# Mutating a nanobody against an acyl carrier protein

The target is a bacterial acyl carrier protein, a member of a family that ferries growing acyl chains between enzymes. The binding site spans a helical surface and its neighboring loops.

Target sequence: MSVVRLDRGRITLAVKKVVIAESRLTISPDQVADDEPLNGALLSINSLGFVGMLIQLEDQLDVTLNDDLFVGRSFTTVADLVDVIQNHSEIGG

Starting nanobody: QVQLQESGGGLVQPGGSLRLSCAASGLSISGNLLSWYRQAPGKERELVATTKGPGVSPQYADSVKGRFTISRDNAKNTVSLQMNSLKPEDTAVYYCNLVRQPGSSFTPYWGQGTQVTVSS

Predicted complex (target, then binder):
Amino acid sequence: MSVVRLDRGRITLAVKKVVIAESRLTISPDQVADDEPLNGALLSINSLGFVGMLIQLEDQLDVTLNDDLFVGRSFTTVADLVDVIQNHSEIGG
Amino acid sequence: QVQLQESGGGLVQPGGSLRLSCAASGLSISGNLLSWYRQAPGKERELVATTKGPGVSPQYADSVKGRFTISRDNAKNTVSLQMNSLKPEDTAVYYCNLVRQPGSSFTPYWGQGTQVTVSS
């Protein structure tokens, strides 16, 4: 194995665990849909929590995410967050 | 096109003061979450102060409470950080952050950062 790239499954699991914890829920990641709204009926992420999760995910996934790729992007669902992390991981790899 | 531009950083002696300013263009700061973060070399970016809007007290990291004051000026479209009693531990790049949340979506914006160095 010469290069280890973050696969989408690993990113998705990390994101789901973080959004569950930030929403103060005690459910399994497999109970969160990929298109689950970050602030809706199940998850309750506010703006401050959103930024905190980005920082936490950089640390948990051992990646540096370029702020420029976040600027101007809208994040509504779990998948939106997974997508941006996956793109940064591939570009930075 | 939204941009955040920090200013006011520099070199200061321990015990000194600095006032950081962040000017926003391309959108109004009114109604949006505004924060200052900082990052020292080899450390992760940390929240310093945040202002949620009218009628809500600002929040501060424990390490800066009583020394730093965040304020916003909606008319000038700026957010500021008054930093008093500065310590070497406050040395970092300071970043302005704005999160726009229309409905259920989050749109974060970051400035480029301004260096604060506290050294004798």

The target's helices offer hydrophobic residues such as L48, F50, V51 and F70, while its loops carry polar ones such as N46, S74 and T76. The nanobody meets them mainly with its CDR3 loop and framework. Numbering is sequential along each chain rather than by an antibody scheme.

All structures and effects on binding here are computed, not measured. Each variant is made from the best design so far, called the reference, and compared with it.

## L to F at 33, S to L at 105, F to W at 106

The first variant scores far below the starting design. Originally, binder L33 rests against target S47 and L48, and binder S105 hydrogen-bonds to target T76. Binder F106 nestles among target L38, N39, I45, N46, S47 and F50. All three replacements are larger, so crowding is plausible, but the variant has no reliable pose to inspect.

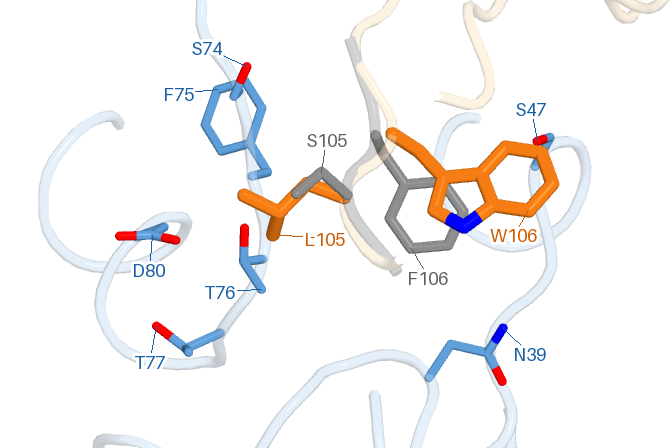
Binder positions 106 (F to W) and 105 (S to L) overlaid on the reference pose, with old side chains gray, new ones orange and target residues, including S47, F75 and T76, blue. These views use one predicted model apiece and draw its polar contacts as dashes; only those that persist from model to model count as bonds in the text.

## S to T at 35, F to V at 106

Predicted affinity is lower with this pair, and the binding geometry becomes uncertain. Binder S35 only grazes target L48, so the likelier cause is at position 106, where valine is too short to span the surface that phenylalanine covers.

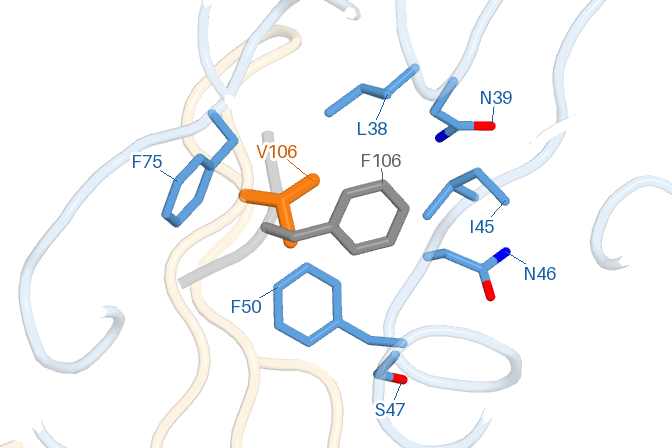
Binder F to V at position 106, with target L38, I45 and F50.

## T to W at 107

On its own, T to W at position 107 scores below the reference. The threonine lies against target G72 and hydrogen-bonds to S74. Tryptophan trades its hydroxyl for a bulky ring, which this version of the loop may struggle to fit, though no dependable pose emerges.

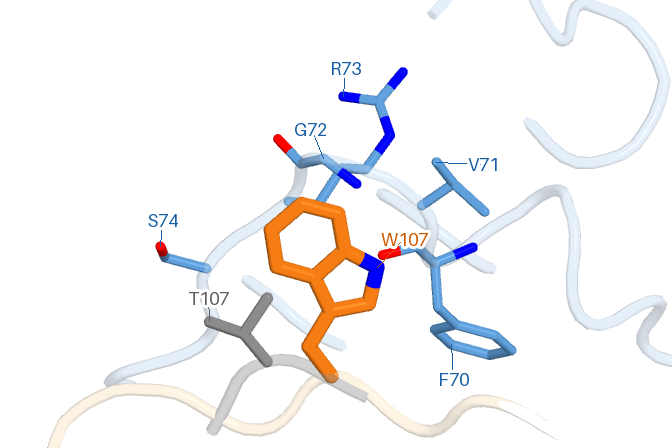
Binder T to W at position 107, with target F70 through S74.

## V to I at 99, S to D at 105, F to L at 106

Together these mutations give much lower predicted affinity. They enlarge binder V99 where it meets target S47, put a charge in place of the hydroxyl bonded to target T76, and remove the aromatic ring at 106. The complex cannot be placed reliably, and any of the three could be responsible.

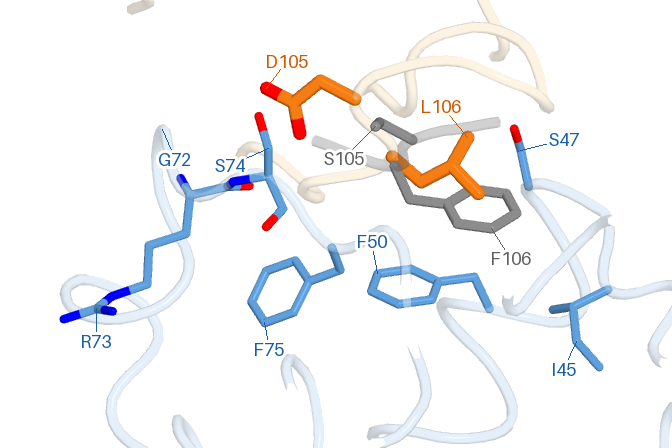
Binder positions 106 (F to L) and 105 (S to D) overlaid on the reference pose, with target I45, F50 and F75.

## S to I at 30, P to M at 108

This variant scores above the starting design and becomes the reference. Binder P108 contacts target F50, F70 and F75. Methionine keeps F50 and F70, gives up F75 and reaches V51 and L54. Next door, binder T107 loses its hydrogen bond to target S74.

A long, flexible, nonpolar side chain seems well suited to this hydrophobic patch. Position 30 makes no lasting contact with either residue, although the two mutations are not tested apart.

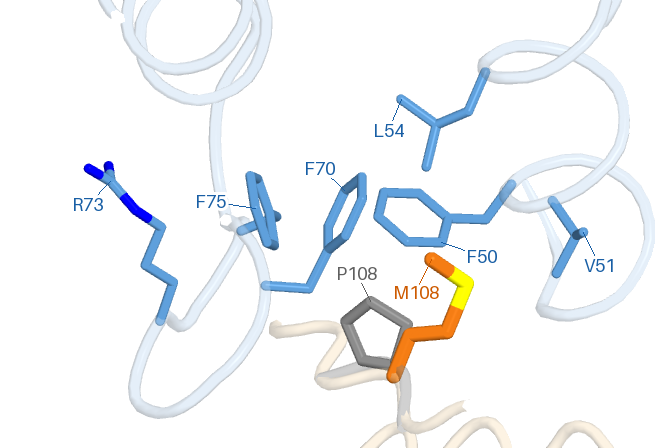
Binder P to M at position 108, with target F50, V51, L54 and F70.

## Q to K at 101, S to P at 105

The pair scores far below the new reference, with no trustworthy pose. Both old residues make hydrogen bonds, binder Q101 to target S47 and binder S105 to target T76. Lysine's side chain cannot accept such a bond, and proline lacks a hydroxyl and restricts the backbone, so both links may suffer.

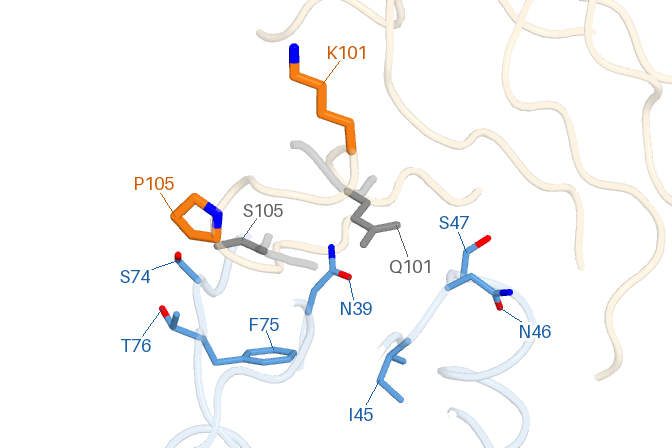
Binder positions 105 (S to P) and 101 (Q to K), with target S47 and T76.

## S to D at 105, F to D at 106

With two adjacent aspartates, predicted affinity is much lower and the placement is unresolved. In the reference, binder S105 bonds to target T76, while binder F106 lies against target L38, I45 and F50. Burying a carboxylate among those nonpolar side chains would probably be costly.

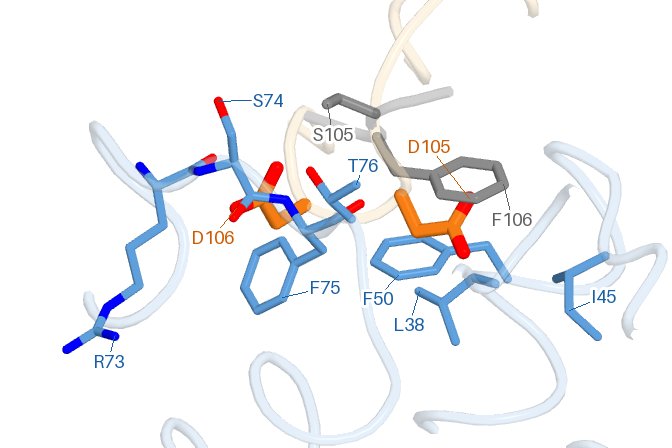
Binder positions 106 (F to D) and 105 (S to D) overlaid on the reference pose, with target L38, F50 and T76.

## K to I at 52, V to S at 56, T to W at 107

Predicted affinity is higher, and all three mutations carry forward. Binder positions 52 and 56 have no persistent target contact before or after. At 107, threonine touches only target S74, whereas tryptophan spreads across G72, R73 and S74.

The same tryptophan lowers predicted affinity in the starting design. One possible reason for the difference is that, with M108 present, T107 no longer has a hydrogen bond to lose. The accompanying mutations may also matter.

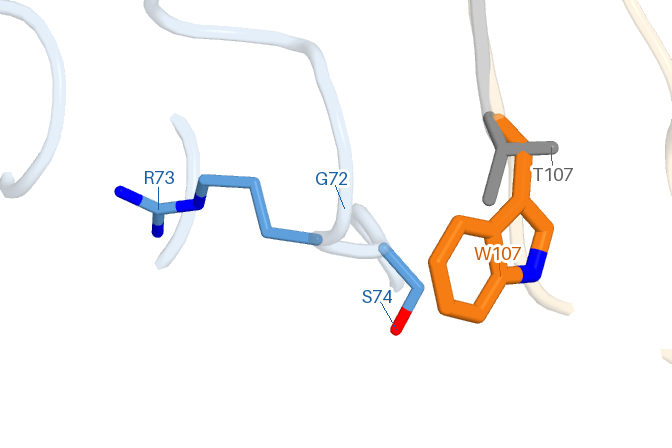
Binder T to W at position 107, with target G72, R73 and S74.

## V to L at 99, F to H at 106

This combination scores far below the reference and yields no convincing pose. Histidine keeps a ring at 106, but a smaller, more polar one that may suit target L38, I45 and F50 poorly. Leucine also adds bulk where binder V99 meets target S47.

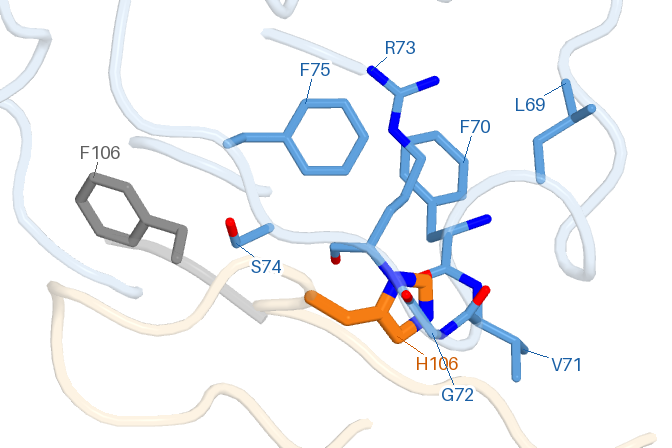
Binder F to H at position 106 overlaid on the reference pose, with target L69 through F75.

## T to M at 50, W to Q at 107

Here predicted affinity is much lower. Binder M50 sits against target L48, which threonine only brushes. Binder Q107 hydrogen-bonds to target S74 but gives up tryptophan's contacts with G72 and R73. Binder Q101 also loses its bond to target S47. The new contacts apparently fail to repay these losses.

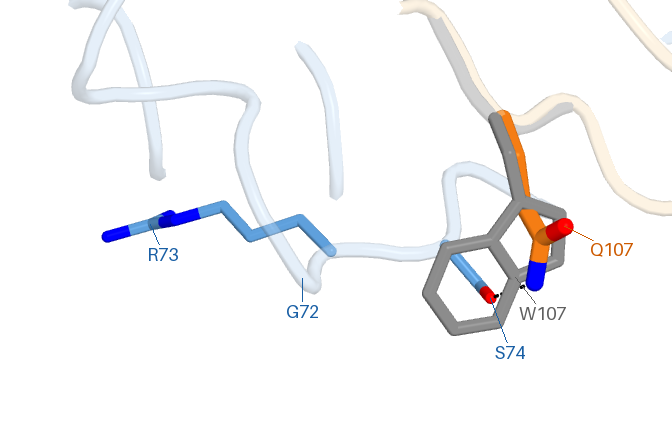
Binder W to Q at position 107, with target G72, R73 and S74.

## S to T at 105, F to G at 106, M to P at 108

The triple variant scores far below the reference and cannot be positioned with confidence. Threonine retains a hydroxyl that might reach target T76. Glycine, however, removes the whole side chain at 106, and proline undoes methionine's reach to target V51 and L54. Lost hydrophobic packing is the likely explanation.

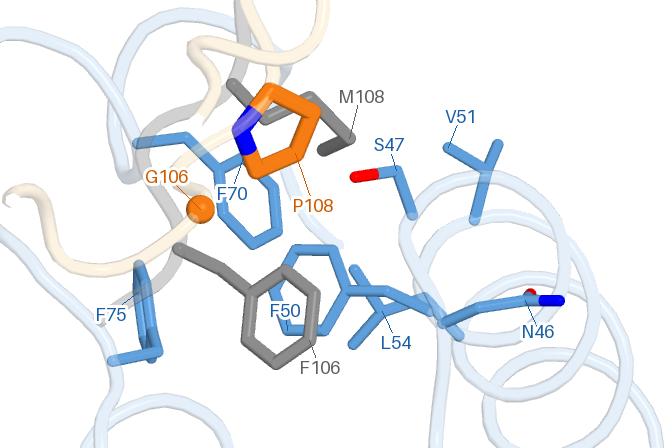
Binder positions 106 (F to G) and 108 (M to P) overlaid on the reference pose, with target F50, V51 and L54.

## Q to M at 59, Q to N at 101, F to L at 106

These mutations leave predicted affinity far lower and the pose in doubt. Binder Q59 has only marginal contact with target L48, so suspicion falls on the other two. Asparagine may be too short to bond to target S47, and leucine cannot reproduce the flat face of phenylalanine.

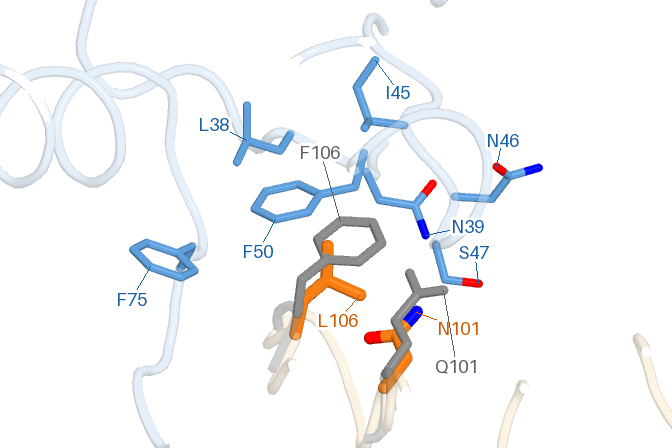
Binder positions 106 (F to L) and 101 (Q to N), with target I45, S47 and F50.

## W to T at 107

Changing W to T at position 107 puts the variant below the reference. Contact shrinks from target G72, R73 and S74 to S74 alone. This isolates the tryptophan: in the current background it helps, probably by covering more of the target loop.

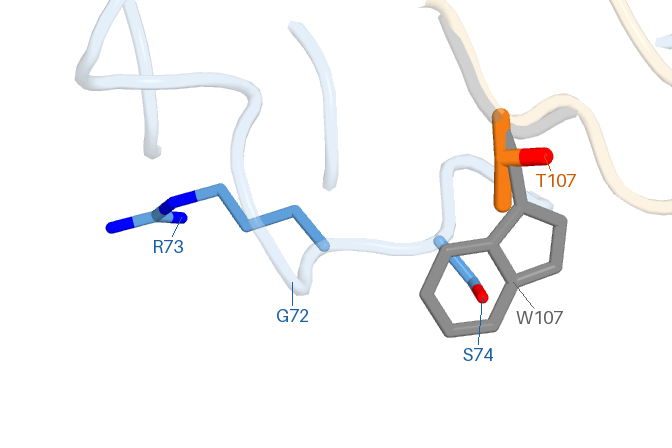
Binder W to T at position 107, with target G72, R73 and S74.

## N to I at 97

Predicted affinity is far lower after N to I at position 97. The asparagine just skims target V51, and isoleucine makes no consistent contact. Elsewhere, binder L47 moves from target L48 to I55, while target V51 loses binder W110 and gains binder V99. This suggests that N97 helps set how the surfaces align.

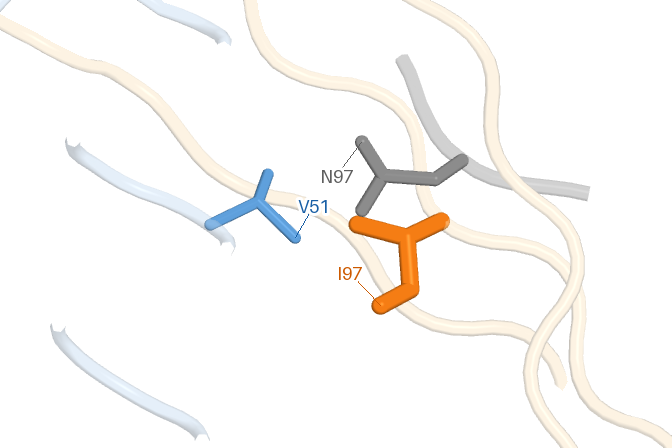
Binder N to I at position 97, with target V51.

## S to G at 105

With S to G at position 105, the design scores below the reference. The hydrogen bond to target T76 disappears, leaving faint contact with F75 and T76. Serine's hydroxyl appears useful, though glycine's flexibility could also contribute to the drop.

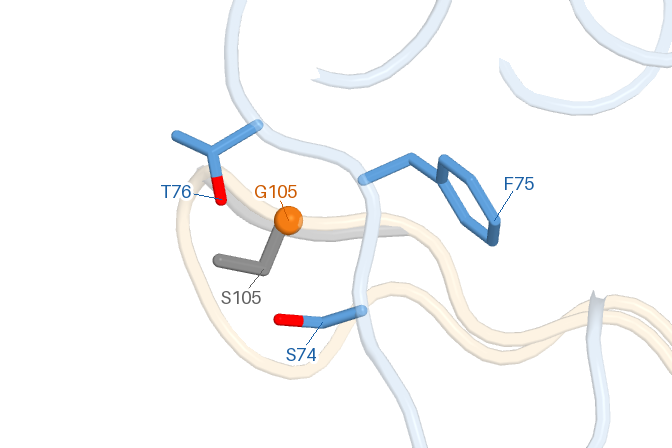
Binder S to G at position 105, with target S74, F75 and T76.

## T to R at 50

Mutating T to R at position 50 gives much lower predicted affinity and no credible pose. The threonine lies at the edge of target L48, a nonpolar neighbor that probably accommodates a long, charged arginine poorly.

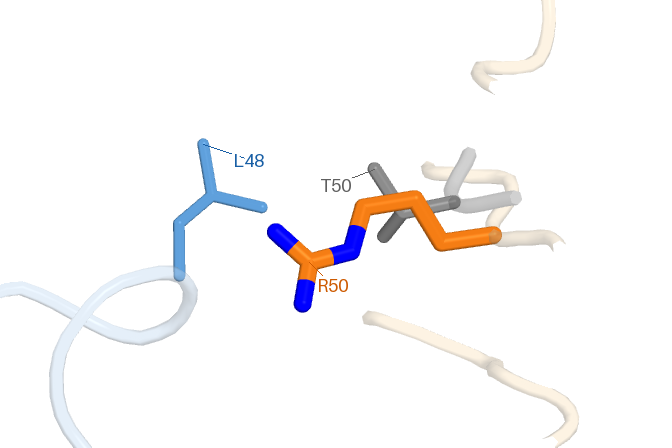
Binder T to R at position 50, with target L48.

## P to V at 102

P to V at position 102 scores above the reference and is kept. Neither residue holds a contact with the target, but the neighbors change. The backbone of binder G103 now hydrogen-bonds to target N39, and binder S104 bonds to that residue's backbone. Meanwhile, binder W107 lets go of target G72 and R73. Removing proline's constraint plausibly lets the loop settle toward N39.

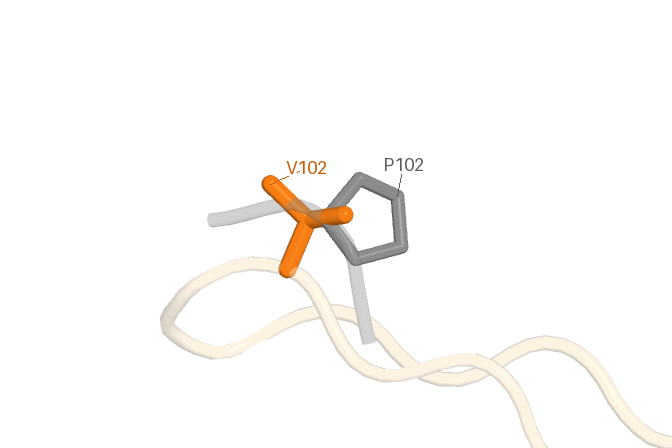
Binder P to V at position 102, with no target residue near enough to draw.

## The resulting design

That last variant is the best overall and scores far above the start, with moderate confidence in its modelled interface. Its new residues are I30, I52, S56, V102, W107 and M108.

Final nanobody: QVQLQESGGGLVQPGGSLRLSCAASGLSIIGNLLSWYRQAPGKERELVATTIGPGSSPQYADSVKGRFTISRDNAKNTVSLQMNSLKPEDTAVYYCNLVRQVGSSFWMYWGQGTQVTVSS

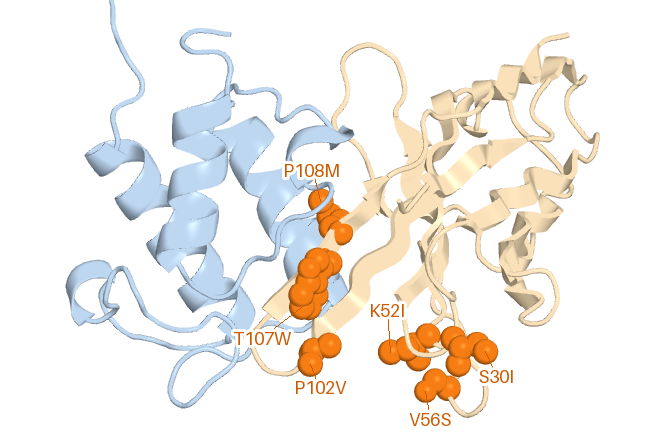
The final complex, with the target pale blue, the binder pale orange and side chains that differ from the start as orange spheres.

## What this target wants from a binder

The predictions favor a hydrophobic center in CDR3. Binder F106 sits among target L38, I45 and F50 and makes a backbone hydrogen bond with F75, while binder M108 reaches target V51 and L54. Every variant replacing F106 scores lower, although each also carries other mutations. Binder L33, Y37, L47 and W110 extend the packing over target L48, V51 and I55.

Around that center, they favor polar links: binder Q101 to target S47, binder S105 to target T76, binder G103 and S104 to target N39, and a salt bridge from binder R45 to target D67. Valine is preferred to proline at 102, while the benefit of tryptophan at 107 depends on the surrounding sequence.

The predictions argue against replacing F106, removing the hydroxyl at 105, or placing arginine at 50 or isoleucine at 97. Those last two positions hardly meet the target before mutation, yet either change sharply lowers predicted affinity.